# Tuning a minibinder against a Streptomyces kinase

The target, a Streptomyces serine/threonine-protein kinase or perhaps one domain of it: MRPLAADDPEDIGGHRLLARLGAGGMGVVYLARSGGGTLVALKVIRAEHAADPAFRARFRREVTAVRGLSGRWLVPVVAADPEARSPWLATEFVPGPALAEAVDGHGALPVTAVRVLGSRLAEALTAVHAAGLVHRDVKPGNVLLDLDGPRLIDFGTFGAAGGDQEVGGGPAGPDHSAEQGFADLAGA

The 64-residue starting binder: MSKEERLKEQFKEYVKLAKELYKKGEIDKSDVKIILRYFASLFSAFGIDVDIDELFEEVLEDDQ

Predicted structure:
């Protein structure tokens, strides 16, 4: 979590921006206050991508796939506007950093912490699969470090199990990708 | 400086950010606790425990 940059907006979609939580190629994630007065994590699409129809279509599918999903290991969507000039997605604020942000800022986790995190994440993925869902892109950027256990984000990778016909050059299955990603973080 | 010492130094910057937001009226006392849990979760991942209640009192202190 970092202060806002000078070029960060003050408000997006009725949300007052408070701090930066992270940044990637797709967009920036902010800590924000909703119009209802609650803290949210606000994912805002970068201006250069907001003008790209293919990128907008992908983001719209992400929003559609994650709306209505609930569960202990998931982060609920509070609101979204994929049609805004700067498209955005608001979720409940989970009080914990992304695993990627922790490692990029502070280096590799202790081996004992990696084992505990891996065990908890396997439980989370089992619960997701038991709910008939598949997380297709489990990576350090999509795992939040909460004191009560890891939380999965980046909902554009979820889909209904057994009925998903999406064509993509994705990696191996979610469980395989998660195990490989955690091993790399421990070894780094 | 050890990794633990670097994390503790950076934790002071996080507490400073929470104080600034609180003094500006951008966050309330319940929000301060939520934000401090964010930092505690980071340090817990590296095996460092922090006392959230003690830090909450520090954020509310007047430094003037």
């Amino acid at each position: 979590m970092r202060p806002l940059a000078a070029d960060d907006p003050e408000d997006i979609g009725g949300h007052r921006l408070l701090a930066r939580l992270g940044a990637g190629g797709m967009g920036v994630v902010y800590l924000a206050r909703s119009g209802g007065g609650t803290l949210v994590a606000l994912k805002v699409i970068r201006a250069e991508h907001a003008a790209d129809p293919a990128f907008r279509a992908r983001f719209r599918r992400e929003v559609t796939a994650v709306r209505g999903l609930s569960g202990r290991w998931l982060v609920p969507v509070v609101a979204a506007d994929p049609e805004a000039r700067s498209p955005w997605l608001a979720t409940e604020f989970v009080p914990g950093p992304a695993l990627a942000e922790a490692v990029d800022g502070h280096g590799a986790l202790p081996v004992t912490a990696v084992r505990v995190l891996g065990s908890r994440l396997a439980e989370a993925l089992t619960a997701v699969h038991a709910a008939g869902l598949v997380h297709r892109d489990v990576k350090p950027g999509n795992v939040l470090l909460d004191l009560d256990g890891p939380r999965l984000i980046d909902f554009g990778t979820f889909g209904a199990a057994g009925g998903d016909q999406e064509v993509g050059g994705g990696p191996a299955g979610p469980d395989h990708s998660a195990e490989q990603g955690f091993a790399d973080l421990a070894g780094a | 400086m050890s990794k633990e010492e670097r994390l503790k130094e950076q934790f002071k910057e996080y507490v400073k950010l929470a104080k600034e937001l609180y003094k500006k009226g951008e966050i309330d006392k319940s929000d301060v606790k939520i934000i401090l849990r964010y930092f505690a979760s980071l340090f817990s991942a590296f095996g460092i425990d922090v006392d959230i209640d003690e830090l909450f009192e520090e954020v509310l202190e007047d430094d003037q």

The site ran from the target's N-terminus across a strand surface bearing Arg16, Arg33 and Leu39, along the Phe93–Pro97 loop, to a helix carrying Ala102 and His106. The acidic Asp146–Asp148 loop lay alongside. The binder faced this surface with its first two helices and the loop between them.

All structures and binding effects here are model predictions, not experimental findings. Each variant was built on the current lead, initially the starting binder, and substituted residues always belong to the binder.

## 1. Tyr38→Phe/Ser41→Asp

In helix 2, Tyr38 lay against target Met1, Leu21 and the Phe93–Pro97 loop, while Ser41 hydrogen-bonded to the target's Pro95 backbone and touched Leu147. Substituting both was expected to lower affinity sharply.

No reliable bound arrangement emerged. Losing the tyrosine hydroxyl may have mattered, as may placing a negative charge near the target's acidic loop.

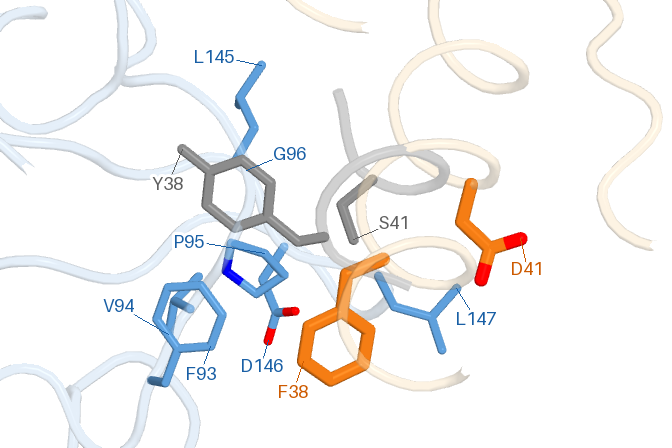
Tyr38→Phe/Ser41→Asp near target Phe93, Pro95 and Leu147, with old side chains gray, new ones orange and target residues blue. In every panel, a dashed line is a polar contact in that particular model; only those that persist from model to model count as bonds in the text.

## 2. Lys3→Ala/Arg37→Lys/Phe46→Trp

Lys3, in helix 1, bonded to the target's Ala108 backbone. In helix 2, Arg37 formed salt bridges with target Asp146 and Asp148, and Phe46 covered target Ala102, His106 and Leu109. The predicted interaction suffered.

Ala3 lost its hold, Lys37 formed neither salt bridge, and Trp46 no longer reached Leu109. Binder Gln10 also lost its bond to His106. Any of these losses could have contributed.

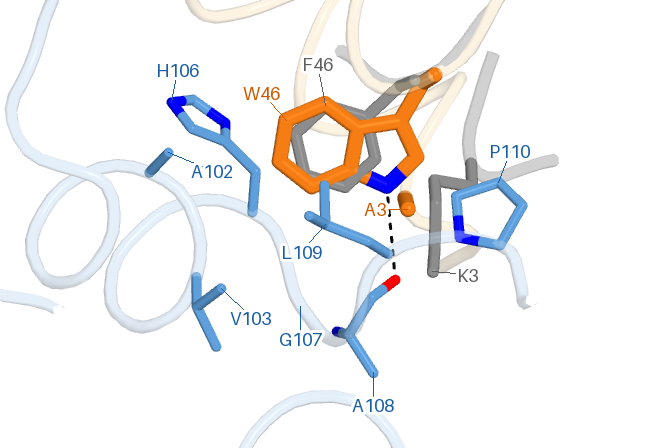
Phe46→Trp and Lys3→Ala beside target Ala102, His106 and Ala108.

## 3. Glu26→Leu/Ile34→Leu/Ala45→Ser

The loop residue Glu26 paired with target Arg16, touched Leu18 and bonded through its backbone to Arg33. In helix 2, Ile34 met target Leu39 and Phe93, while Ala45 grazed target Leu109. Predicted affinity stood roughly level with that of the current lead, which was retained.

Leu26 gave up the salt bridge but kept the backbone bond, Leu34 traded Leu39 for Pro95, and Ser45 remained peripheral. The salt bridge seemed dispensable in this combination.

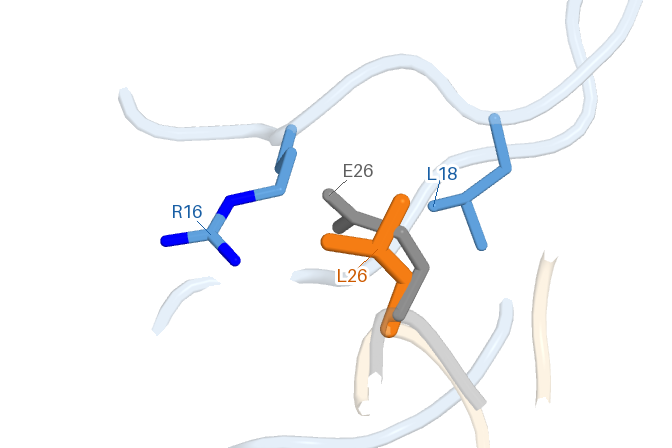
Glu26→Leu beside target Arg16 and Leu18.

## 4. Phe43→Ala/Phe46→Tyr

Phe43, in helix 2, had no lasting target contact, whereas Phe46 rested on target Ala102, His106 and Leu109. These substitutions were expected to raise affinity, and both were carried into a new lead.

Tyr46 kept the ring's contacts and added hydrogen bonds to the target backbone at Ala102 and Gly107. A hydroxyl anchoring an already seated ring is a plausible explanation, though Ala43, still off the interface, could have helped indirectly.

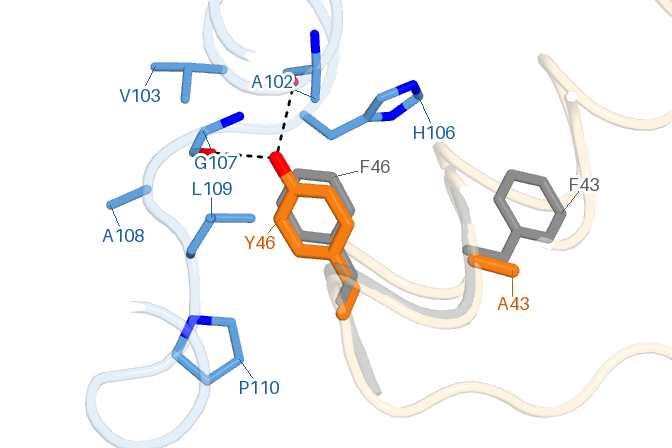
Phe46→Tyr/Phe43→Ala with target Ala102, His106, Gly107 and Leu109.

## 5. Tyr14→Glu/Ser41→Gly/Leu42→Met

In the new lead, Tyr14 of helix 1 touched and hydrogen-bonded to target Met1, and Ser41 bonded to the target backbone at Pro95 and Leu147. Leu42 sat against target Pro97, Ala102 and His106. The modelled interaction weakened.

Met42 preserved the leucine's contacts, but Glu14 and Gly41 hardly reached the target, making them the likelier causes.

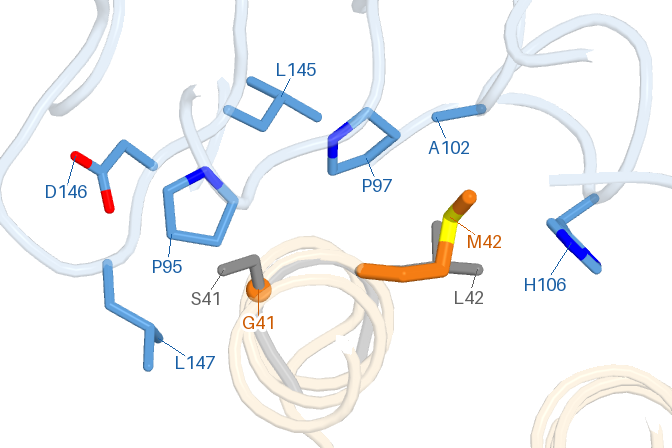
Leu42→Met and Ser41→Gly near target Pro95, Pro97, His106 and Leu147.

## 6. Tyr14→Glu/Ser41→Gly

This variant replaced the same partners of target Met1, Pro95 and Leu147 while keeping Leu42. Predicted affinity fell far below that of the current lead.

Both positions again lost their hydrogen bonds, and glycine may also have loosened helix 2. Met42 apparently softened the loss in the previous variant, though its contacts did not reveal how.

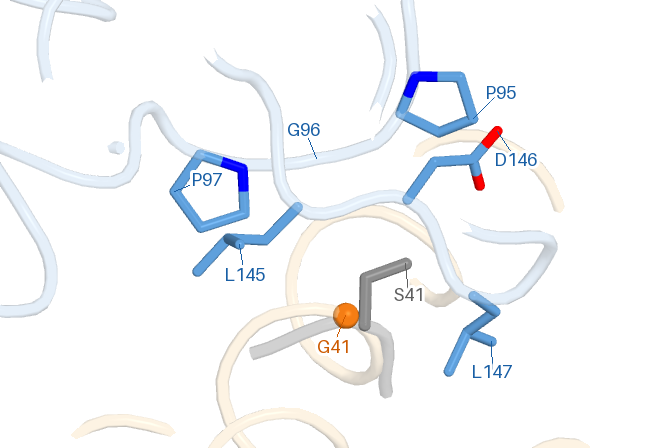
Ser41→Gly beside target Pro95, Asp146 and Leu147.

## 7. Leu17→Asp/Glu26→Asp

Leu17, in helix 1, nestled against target Met1 and Pro3, and Glu26 engaged target Arg16, Leu18 and Arg33. The pair of substitutions was expected to reduce affinity greatly.

Asp26 kept the salt bridge and backbone bond, losing only Leu18. Asp17 disengaged entirely, probably because a short, charged side chain suited that nonpolar patch poorly.

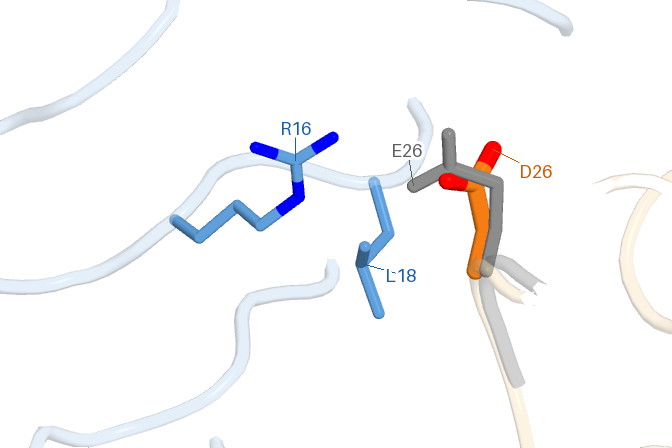
Glu26→Asp near target Arg16 and Leu18, with the old binder laid onto the new pose.

## 8. Lys3→Arg/Ser41→Gly

Lys3 held the target's Ala108 backbone, and Ser41 held the backbone at Pro95 and Leu147. The computed interaction suffered in this variant.

Arg3 kept the Ala108 bond and added one to the His106 backbone, while Gly41 had no hydroxyl to offer. The loss at position 41 seemed to outweigh anything arginine supplied.

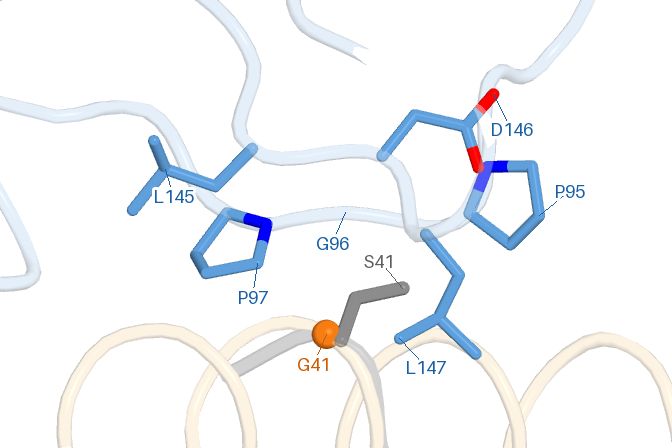
Ser41→Gly between target Pro95 and Leu147.

## 9. Leu7→Val/Leu21→Ile/Leu42→Asn

In helix 1, Leu7 touched target His106 and the binder's Leu21 touched target Leu18. Leu42 spanned target Pro97, Ala102 and His106. Predicted affinity stood well below that of the current lead.

Ile21 kept its contact, but Val7 fell short and polar Asn42 only skimmed the surface. The binder shifted, losing its links to target Ala108 and Asp148. Nonpolar packing around His106 probably helped hold it in register.

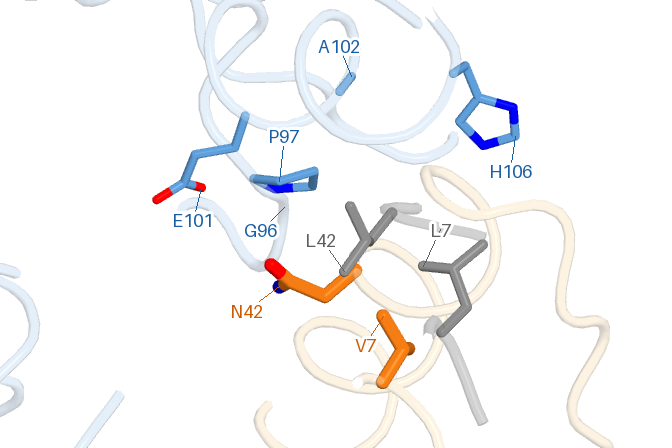
Leu42→Asn and Leu7→Val near target Pro97, Ala102 and His106.

## 10. Ile27→Tyr/Tyr38→Phe

The loop residue Ile27 brushed target Leu18 and Arg33. Tyr38 lay along the target's Phe93–Pro97 loop and, in this lead, hydrogen-bonded to the Met1 backbone. The substitutions were expected to lower affinity substantially.

Tyr27 settled on Leu18, and Phe38 kept the ring's packing but lost the hydrogen bond. Both Phe38 variants fared badly, suggesting that the hydroxyl mattered, although neither isolated it.

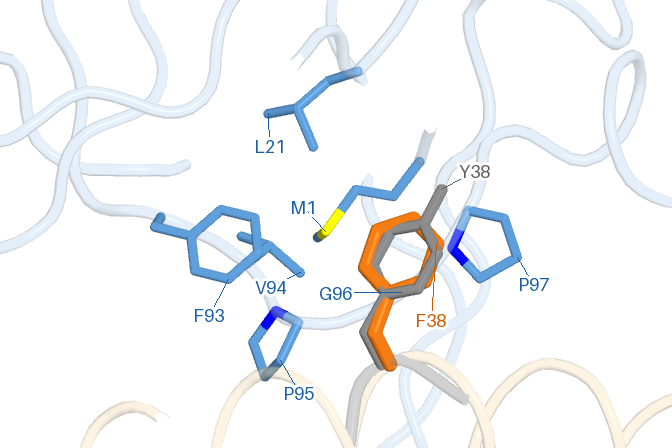
Tyr38→Phe among target Met1, Leu21, Phe93 and Pro95.

## 11. Arg6→Lys/Tyr46→Glu

Arg6, in helix 1, just reached target Gly105 and His106, while Tyr46 supplied ring packing and bonds to target Ala102 and Gly107. The predicted interaction suffered badly.

Lys6 made no lasting contact. Glu46 bonded to His106 but abandoned the tyrosine's other partners, and binder Lys3 and Leu7 also let go. New polar bonds apparently could not replace the aromatic ring.

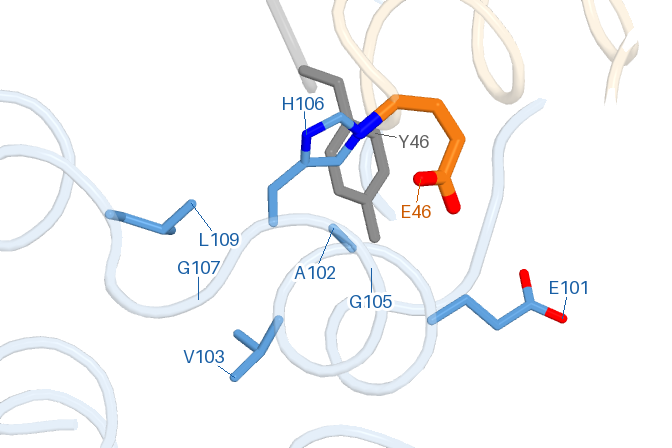
Tyr46→Glu beside target Ala102, His106, Gly107 and Leu109.

## 12. Lys3→Arg/Glu26→Asp

Lys3 bonded to target Ala108, and Glu26 met target Arg16, Leu18 and Arg33. Computed affinity stood about level with that of the current lead, so neither substitution was adopted here.

Arg3 again added the His106 backbone bond, and Asp26 kept all the glutamate's partners. This tolerance pointed toward Asp17 in variant 7 and Gly41 in variant 8 as the main liabilities.

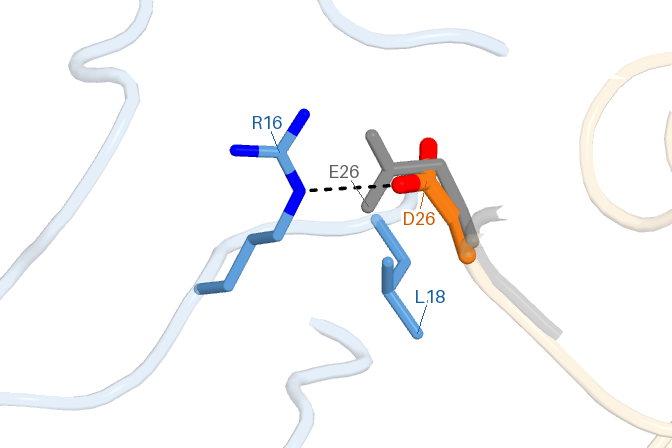
Glu26→Asp alongside target Arg16 and Leu18.

## 13. Ser41→Gly/Leu60→Ile

Ser41 bridged the target's Pro95 and Leu147 backbones, while Leu60, in helix 3, had no persistent target contact. These substitutions were expected to lower affinity.

Ile60 stayed off the interface and Gly41 lost the bridge. Every variant containing Gly41 had now fallen behind, which argued for serine here.

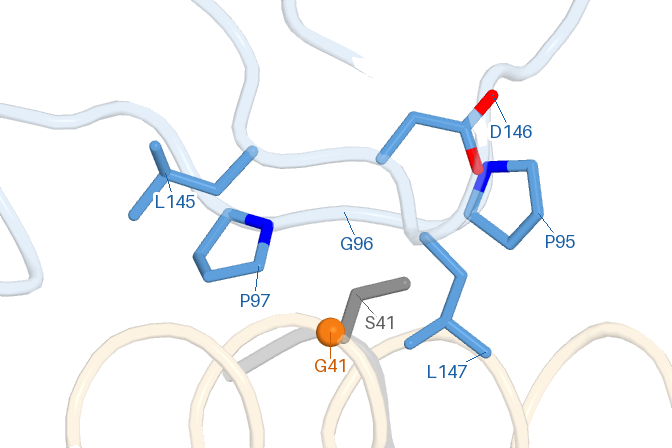
Ser41→Gly with target Pro95, Leu145 and Leu147.

## 14. Ile27→Val/Glu61→Arg

Ile27 lightly touched target Leu18 and Arg33, and Glu61, near the binder's C-terminus, was not engaged. The predicted interaction was essentially unaffected, and the current lead stayed.

Val27 remained marginal and Arg61 found no partner, so these changes probably had little to disturb.

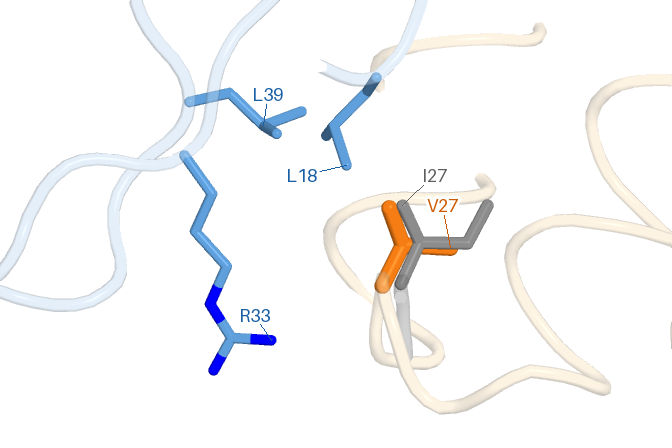
Ile27→Val near target Leu18, Arg33 and Leu39.

## 15. Leu17→Phe/Ala45→Val

Leu17 rested on target Met1 and Pro3, while Ala45 sat at the fringe of target Leu109, Pro110, Ala113 and Leu145. Modelled affinity stood below that of the current lead.

Phe17 additionally reached target Ala19, and Val45 pressed against Leu109 and Leu145. These added contacts did not explain the decline, though crowding or valine's weaker preference for helices might.

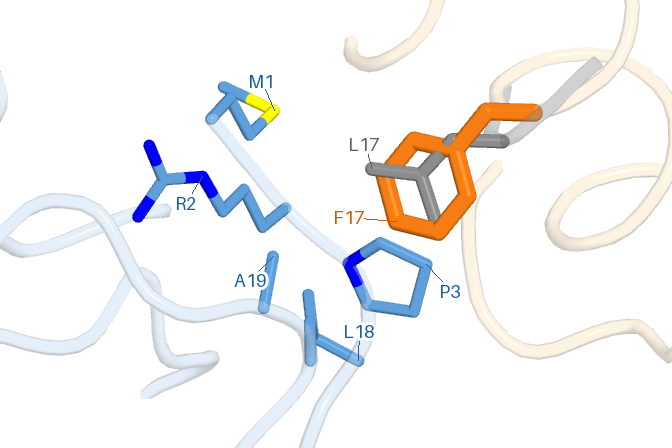
Leu17→Phe beside target Met1, Pro3 and Ala19.

## 16. Leu42→Gln/Tyr46→Arg

Leu42 and Tyr46, a helical turn apart, jointly covered target Ala102 and His106. Replacing them was expected to cause a large drop in affinity.

Gln42 kept only target Pro97, and Arg46 moved to target Glu101. The binder shifted, detaching its Lys3 and Leu7. As in variants 9 and 11, polar replacements appeared unable to fill this patch.

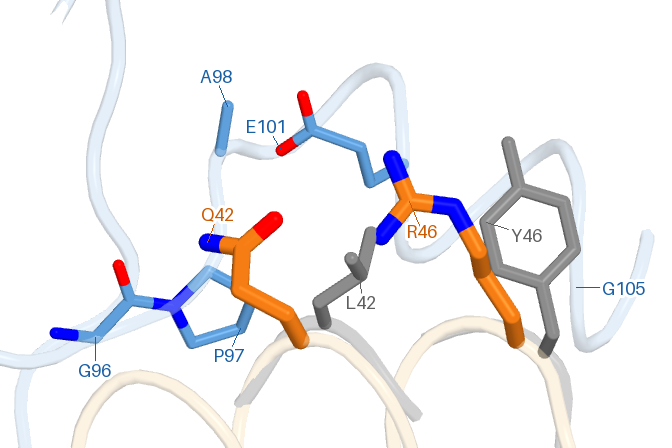
Tyr46→Arg/Leu42→Gln near target Pro97 and Glu101, with the old binder laid onto the new pose.

## 17. Lys3→Arg/Ala18→Leu/Asp31→Gln

Lys3 bonded to target Ala108, and Ala18, in helix 1, had no stable target contact. Asp31, in helix 2, paired with target Arg33 and touched Leu39. The predicted interaction benefited, and all three substitutions were kept.

Arg3 bonded to both the His106 and Ala108 backbones. Gln31 exchanged the salt bridge for a bond to the target's Gly37 backbone, while binder Glu26 took over pairing with Arg33. The binder's Leu18 stayed off the interface and may have firmed up the fold. No single substitution could be credited, particularly as Arg3 had brought no net gain in earlier combinations.

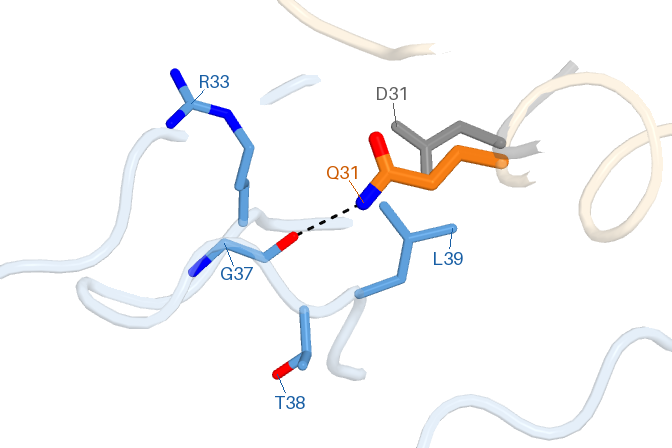
Asp31→Gln among target Arg33, Gly37 and Leu39.

## What this target wants

The best design overall was variant 17, predicted to bind better than the start through a confidently modelled interface. It carried Lys3→Arg/Ala18→Leu/Asp31→Gln/Phe43→Ala/Phe46→Tyr.

Its sequence: MSREERLKEQFKEYVKLLKELYKKGEIDKSQVKIILRYFASLASAYGIDVDIDELFEEVLEDDQ

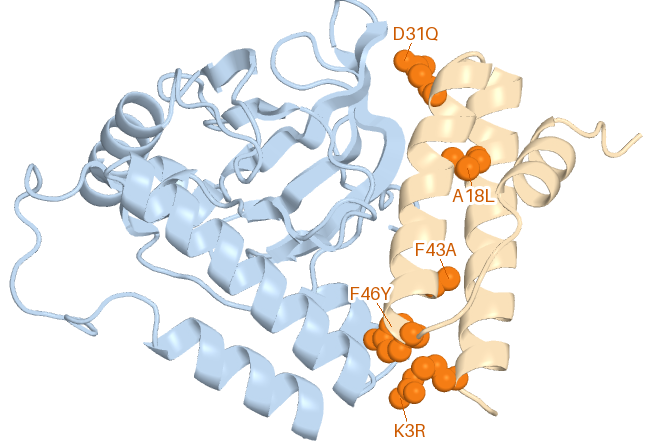
The final complex, with the target pale blue, the binder pale orange and side chains that differ from the start as orange spheres.

The predictions favored an interface carried by binder helix 2, with tyrosines at 38 and 46 offering rings for packing and hydroxyls for the target backbone. Between them, they favored serine at 41 and a nonpolar leucine at 42, with Arg37 facing the target's acidic loop. In helix 1, they favored Leu7 against target His106, Tyr14 and Leu17 against target Met1, and a long basic residue at 3. Position 26 was more forgiving, and neutral glutamine fitted at 31.

Although substitutions were always tested in combination, the predictions argued against polar or charged residues at binder positions 17 and 42, charges at 46, glycine or aspartate at 41, and phenylalanine at 38. Extra bulk at 17 and 45 was not rewarded. Overall, they favored keeping the nonpolar patches covered while adding hydrogen bonds to the target's exposed backbone.